# Mutating a minibinder against RNA 2',3'-cyclic phosphodiesterase

The target is RNA 2',3'-cyclic phosphodiesterase from Micromonosporaceae.

Target sequence: MRLFVGIFPSPAALADLSTVVGQLPLTRRVIPPERWHITVAFLGEVSDDDETAARRALDEVSVPVGEVCLRGGGRFGSVLWTGISGDVAGLSRLNRTLRRELRAHRLHPDDKRFRPHLTIARAGDELSTVDMELLKAYEGPSWPVTELVLVRSELGPHPGYHRLGAWPVP

Starting binder: MTVLAQYDLPFSDKGNYYEVLIEVLRINGEDYVKIDISSFDSGKSQIFMFKLKKPTKYLISASLKDGVFKFTLGDQEFEVKVKN

Backbone model:
């Protein structure tokens, strides 16, 4: 199974982002808003025993994070993303602590530099400089980071996200 | 062209972060799989396309390890090399 730990924006933040995304001339894949998230730790392909270990690691994480908002954006390759503003230092501490606890439970979270973002769509050459400036100027409503969500990413005949549990963020 | 299935999957390999789009396409009655591998670190996409031997739209497994991206669509297996 594939696991990650993420933060899901508030309904108001999702609605606001959806409005801006709807103004872009996207012709390729737009990720469904219910899957829009900020990844805090990526575990990749893991076993059922690893899921149990991930839950135990999450039980040990208690890092307060203030409010954040979606702000700005960019692209890498065909990926279109929006950035995170607000208590980014808190998110960084949360990422570090969570990865440390996951490793203490013999898991191997991705160790790449933490660059919080939210992937919204795949885009090609259809986006103009003006379209990209719209995204770069974007700032959405703030929301409190109140929980981390353990997510199973399903492959096969019924692809999707399954939220396995939520842990409070103080 | 008709899009029969789409999968957005993140991968990490040797400290690099990728987002992969796998699409099953029908073009003039023939089915294809298209793979778009976008690297966060290089900022570039790599695109691969294969004709399917038989219709299927179900992604069964996918992995990226040591620069080799492997996936199984139905009972058909595919492998591509990913450049940094």
């Amino acid at each position: 199974m594939r696991l990650f730990v993420g933060i899901f924006p508030s309904p108001a933040a999702l609605a606001d982002l959806s409005t801006v995304v709807g103004q872009l001339p996207l012709t390729r894949r737009v990720i469904p808003p219910e899957r829009w998230h900020i990844t805090v730790a990526f575990l990749g392909e893991v076993s059922d025993d690893d899921e149990t270990a991930a839950r135990r690691a999450l039980d040990e994480v208690s890092v307060p994070v203030g409010e954040v908002c979606l702000r700005g954006g960019g692209r890498f390759g065909s990926v279109l993303w929006t950035g995170i503003s607000g208590d980014v230092a808190g998110l960084s501490r949360l990422n570090r602590t969570l990865r440390r606890e996951l490793r203490a439970h013999r898991l191997h979270p991705d160790d790449k530099r933490f660059r919080p973002h939210l992937t919204i769509a795949r885009a090609g050459d259809e986006l103009s400089t003006v379209d990209m400036e719209l995204l770069k100027a974007y700032e959405g409503p703030s929301w409190p980071v109140t929980e981390l969500v353990l997510v199973r990413s399903e492959l096969g005949p019924h692809p999707g996200y399954h939220r396995l549990g939520a842990w409070p963020v103080p | 062209m008709t899009v029969l299935a789409q999968y957005d999957l993140p991968f990490s390999d040797k400290g690099n972060y990728y987002e992969v789009l796998i699409e099953v396409l029908r073009i003039n009655g023939e089915d294809y799989v298209k793979i778009d591998i976008s690297s966060f670190d290089s900022g570039k996409s790599q695109i691969f396309m294969f004709k399917l031997k038989k219709p299927t739209k179900y992604l069964i497994s996918a992995s990226l390890k040591d620069g080799v991206f492997k996936f199984t669509l139905g009972d058909q297996e595919f492998e591509v090399k990913v450049k940094n």

All structures and binding outcomes here are a model's predictions, not measurements.

## Trial 1: F11→Y

The F11→Y variant's predicted affinity for the target decreases. On the binder's first strand, F11 rests against target R2, which tyrosine only grazes. Binder D8 also loses target R29 and I31, although binder E23 gains a salt bridge to R29. The added hydroxyl may disturb how the strand sits. F11 stays.

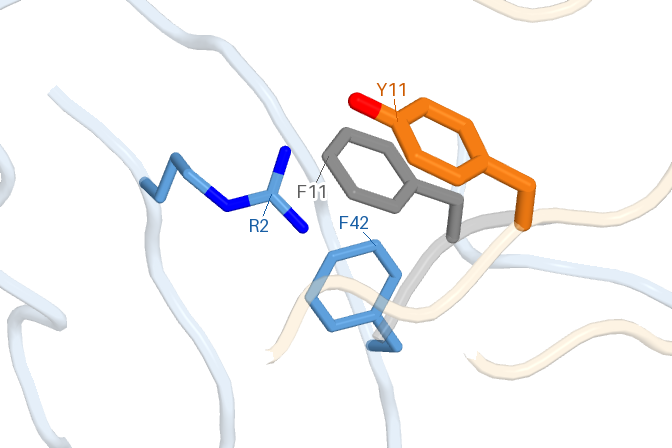
F11→Y near target R2 and F42, with the old side chain gray, the new one orange and target residues blue. Dashes in these pictures mark polar contacts in a single prediction; the text follows the consensus of the predictions, so the two can differ.

## Trial 2: E19→M

When E19→M is applied, modelled binding weakens. On strand 2, methionine preserves the glutamate's packing against target F76 and V79 but loses its hydrogen bonds with target T119 and R122. Nonpolar contact alone seems insufficient in this partly polar site, and E19 stays.

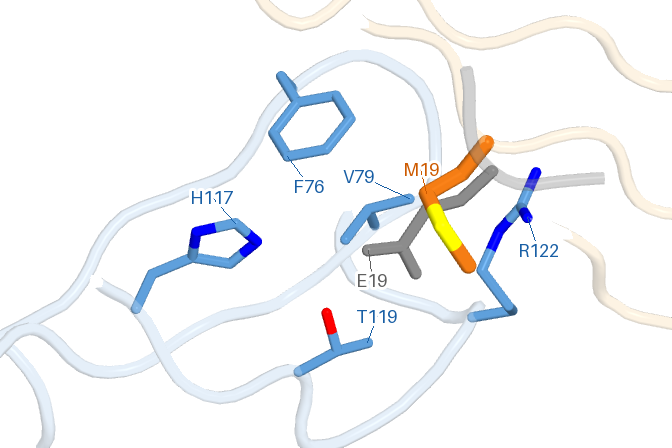
E19→M among target F76, V79, H117, T119 and R122.

## Trial 3: E23→Q

Predicted binding after E23→Q is stronger. E23, on strand 2, has no lasting contact with the target, and glutamine merely brushes target R29. The benefit may be indirect: binder Y7 now settles against target L155 and G156 and hydrogen-bonds to the G156 backbone. E23→Q is carried forward.

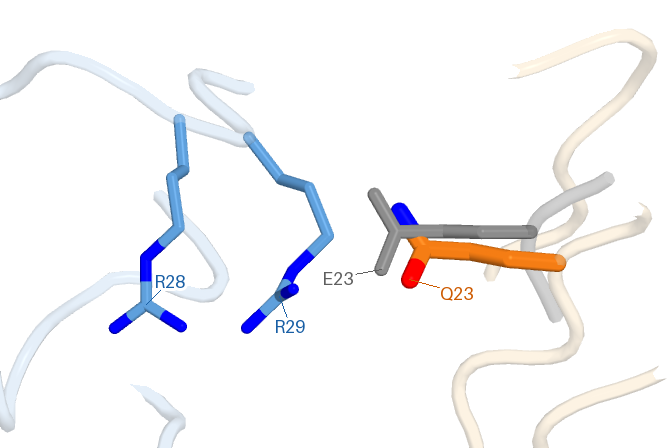
E23→Q near target R28 and R29.

## Trial 4: Y7→N

My expectation from the model is that Y7→N greatly weakens binding. In the best design so far, this strand 1 tyrosine lies against target L155, G156 and P159. Asparagine only skims L155 and P159 and loses the hydrogen bond to G156, probably because it is too short to cover this target loop. Y7 stays.

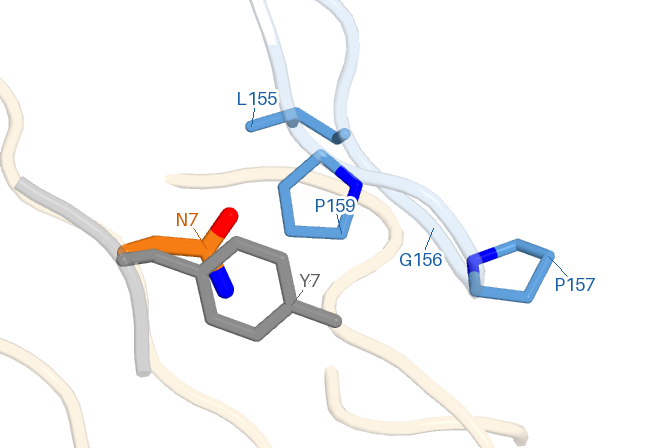
Y7→N beside target L155, G156, P157 and P159.

## Trial 5: K34→F

The K34→F variant is one to drop, predicted to bind far worse. Neither residue holds a steady target contact from this strand 3 position, though binder L21 loses its packing against target R29. The contacts do not explain so large a loss.

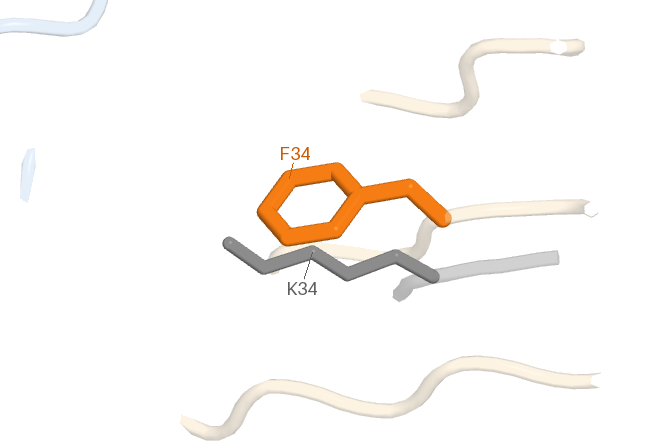
K34→F, with no target residue close enough to draw.

## Trial 6: Y58→L

The Y58→L variant's computed affinity falls sharply. Y58, in a binder loop, leans on target G156 and P157. With leucine the model cannot place the binder reliably, so the new contacts are unknown. A ring may fit against the target's proline better than a branched chain does. Y58 stays.

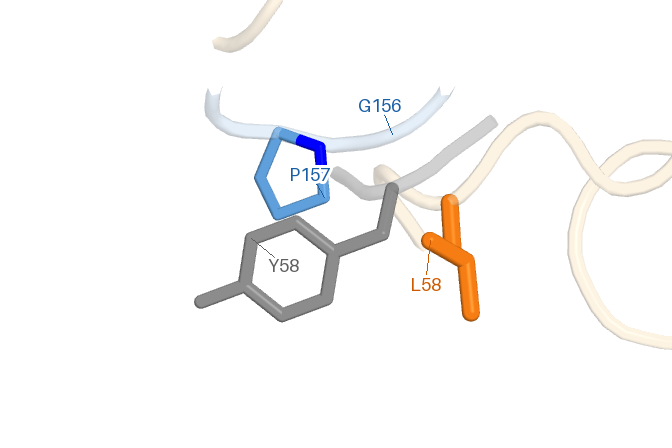
Y58→L beside target G156 and P157.

## Trial 7: S38→W

With S38→W applied, binding is expected to weaken greatly. The small strand 3 serine sits against target F76 and hydrogen-bonds with target S78 and R122. Tryptophan yields no dependable model of the complex, plausibly because its bulk crowds out this polar network. S38 stays.

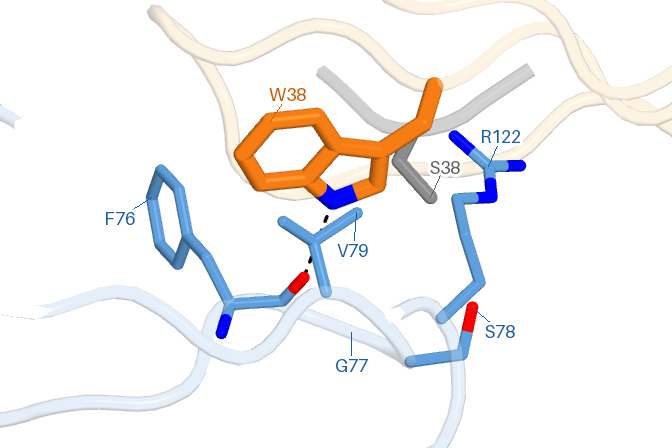
S38→W among target F76, G77, S78, V79 and R122.

## Trial 8: E19→S

Modelled binding after E19→S is far weaker. In the best design so far, E19 hydrogen-bonds to target H117 as well as T119. The serine variant's placement is uncertain, but so short a side chain probably cannot reach these partners or cover target F76 and V79. E19 stays.

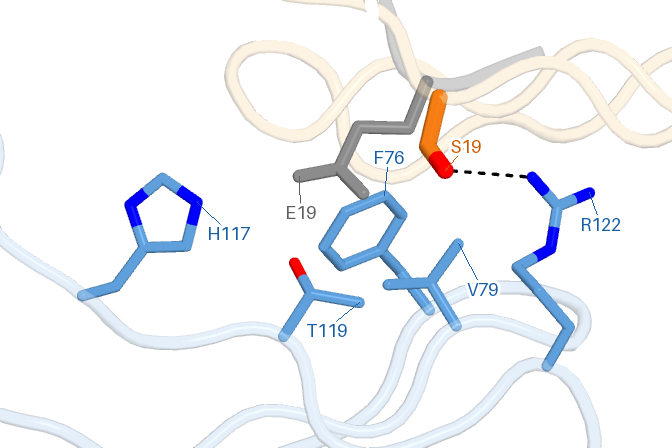
E19→S among target F76, V79, H117, T119 and R122.

## Trial 9: Y7→R

My reading of the prediction is that Y7→R weakens binding severely. Arginine retains target P159 but gives up L155 and G156, and binder E19 loses its hydrogen bond to target H117. Together with the asparagine result, this suggests that neither length nor polarity replaces the tyrosine ring. Y7 stays.

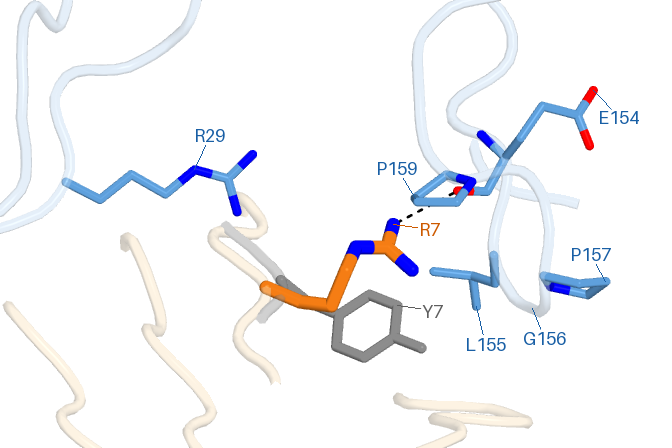
Y7→R near target R29, E154, L155, G156, P157 and P159.

## Trial 10: E19→R

The E19→R variant is another to drop, with far poorer computed binding. No trustworthy bound arrangement emerges. Arginine presumably overfills the site, brings a positive charge near target R122, and cannot accept hydrogen bonds as glutamate does.

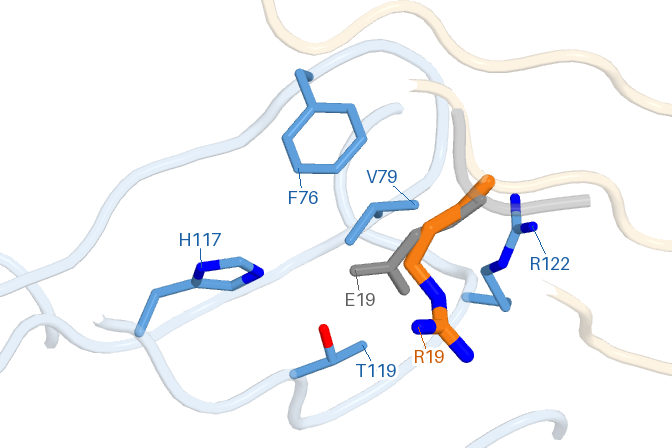
E19→R among target F76, V79, H117, T119 and R122.

## Trial 11: P10→E

The P10→E variant's predicted affinity increases. On strand 1, glutamate preserves the proline's backbone hydrogen bond to target R2 and its packing against target F42, while adding a hydrogen bond to target T39. That bond plausibly outweighs the contact lost between binder L9 and target L155. P10→E joins E23→Q in the best design so far.

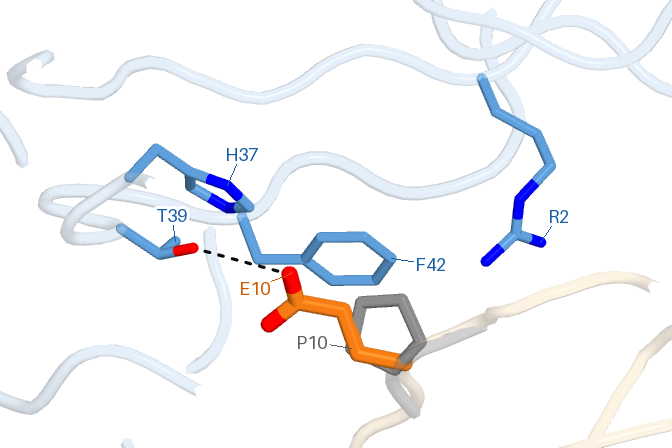
P10→E near target R2, H37, T39 and F42.

## Trial 12: L59→N

When L59→N is applied, the modelled hold on the target weakens greatly. This loop leucine nestles against target L155 and pairs backbone to backbone with target G156. Asparagine keeps neither contact, and binder Y7 also loses its hydrogen bond to G156. The nonpolar side chain may be what keeps the backbones aligned. L59 stays.

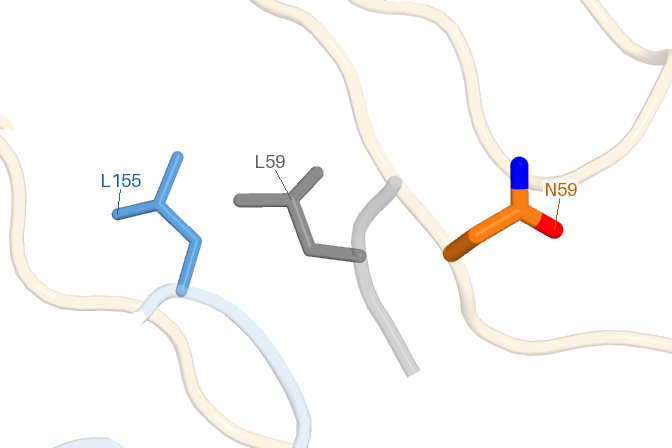
L59→N beside target L155.

## Trial 13: F40→M

Computed binding after F40→M is stronger. In this binder loop, methionine keeps the phenylalanine's contacts with target F76 and R115 and also reaches target H117. Its flexible chain may follow this surface more closely. F40→M is carried forward with P10→E and E23→Q.

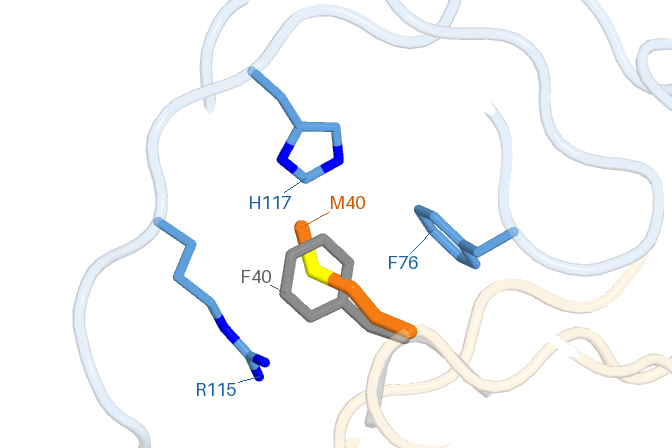
F40→M near target F76, R115 and H117.

## Trial 14: Y58→D

Going by the model, I expect Y58→D to weaken binding. Aspartate still meets target P157 but loses G156, and binder Y7 loses its hydrogen bond to that same glycine. A short, charged side chain probably covers this uncharged patch poorly. Y58 stays.

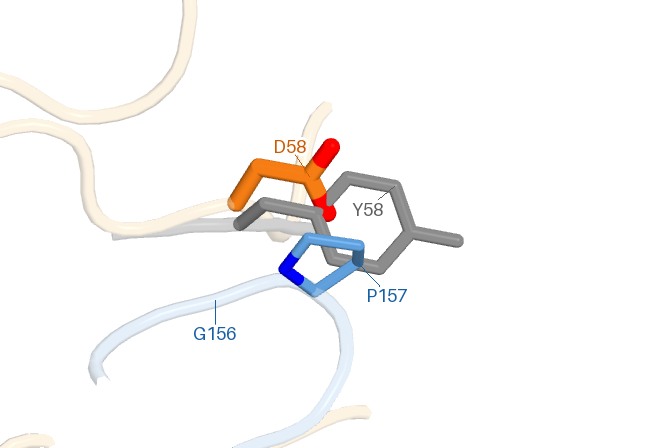
Y58→D beside target G156 and P157.

## Trial 15: M40→W

The M40→W variant shows no clear gain or loss in predicted binding. Tryptophan keeps target F76, R115 and H117 and adds target W81. The site apparently has room for bulk, and reaching H117, as both residues do, may matter more than flexibility. M40 stays.

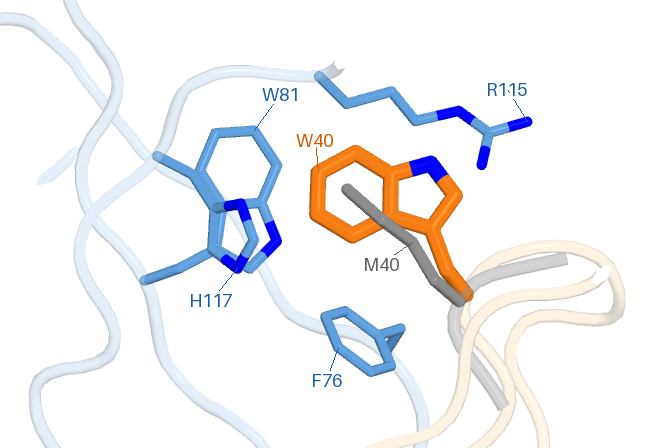
M40→W near target F76, W81, R115 and H117.

## Trial 16: Y17→E

The Y17→E variant's modelled affinity decreases steeply. On strand 2, the tyrosine lies against target F76, K112 and H117. Glutamate keeps only K112, with which it forms a salt bridge. That charge pair seems a poor exchange for broad aromatic packing. Y17 stays.

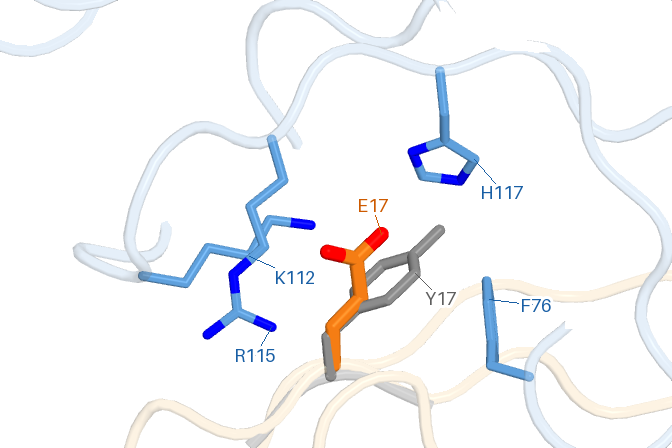
Y17→E near target F76, K112, R115 and H117.

## Trial 17: Y58→P

With Y58→P applied, binding is expected to remain about the same. Proline, like tyrosine, contacts target G156 and P157. Given the losses with leucine and aspartate, a ring that fits against both residues may matter more than aromaticity. Y58 stays.

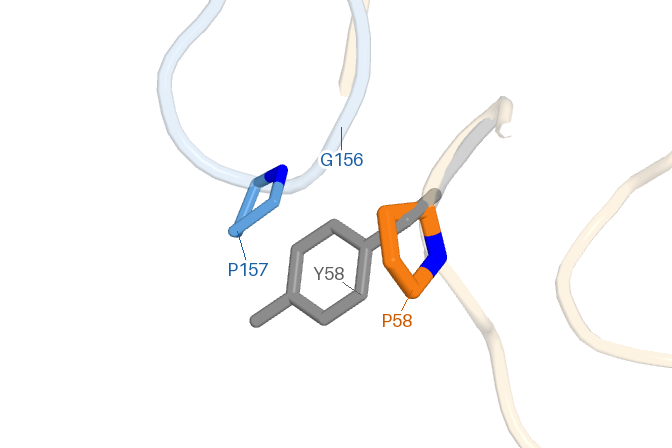
Y58→P beside target G156 and P157.

## The resulting design

The overall best design carries P10→E, E23→Q and F40→M. It is predicted to bind far better than the starting binder, and its interface is modelled with confidence.

Final binder: MTVLAQYDLEFSDKGNYYEVLIQVLRINGEDYVKIDISSMDSGKSQIFMFKLKKPTKYLISASLKDGVFKFTLGDQEFEVKVKN

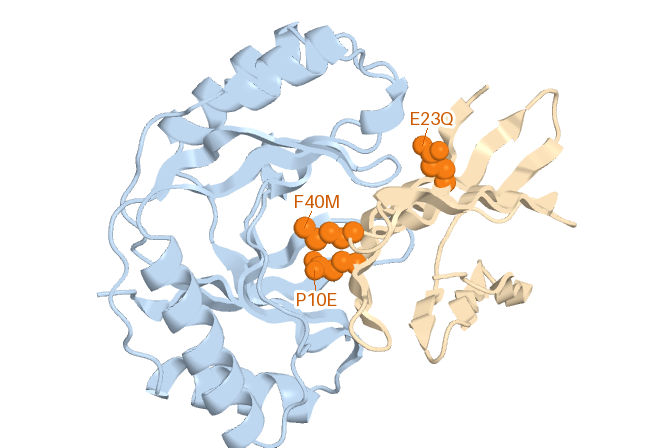
The whole final complex, with the target pale blue, the binder pale orange and the side chains that differ from the start as orange spheres.

## What this target wants from a binder

Around target F76, the predictions favor well-fitted polar groups flanked by packing side chains. Binder position 19 prefers glutamate, which hydrogen-bonds to target H117 and T119, over methionine, serine or arginine. Position 38 prefers small serine, bonded to target S78 and R122, over tryptophan. Beside them, the favored residues are tyrosine at 17 and methionine or tryptophan at 40, each touching both F76 and H117 of the target.

Along the target loop from L155 to P159, the predictions favor rings and nonpolar surface on the binder: tyrosine at 7, leucine at 59, and tyrosine or proline at 58. Near target R2, they favor phenylalanine at 11 and a glutamate at 10 that reaches target T39. Binder Q23 and K34 are also preferred, although their direct contacts do not explain why.

The changes to avoid, according to the predictions, are bulk at binder position 38, loss of the carboxylate at 19, and trading the packing residues at 7, 17, 58 or 59 for charged or small polar ones, even when a new salt bridge forms.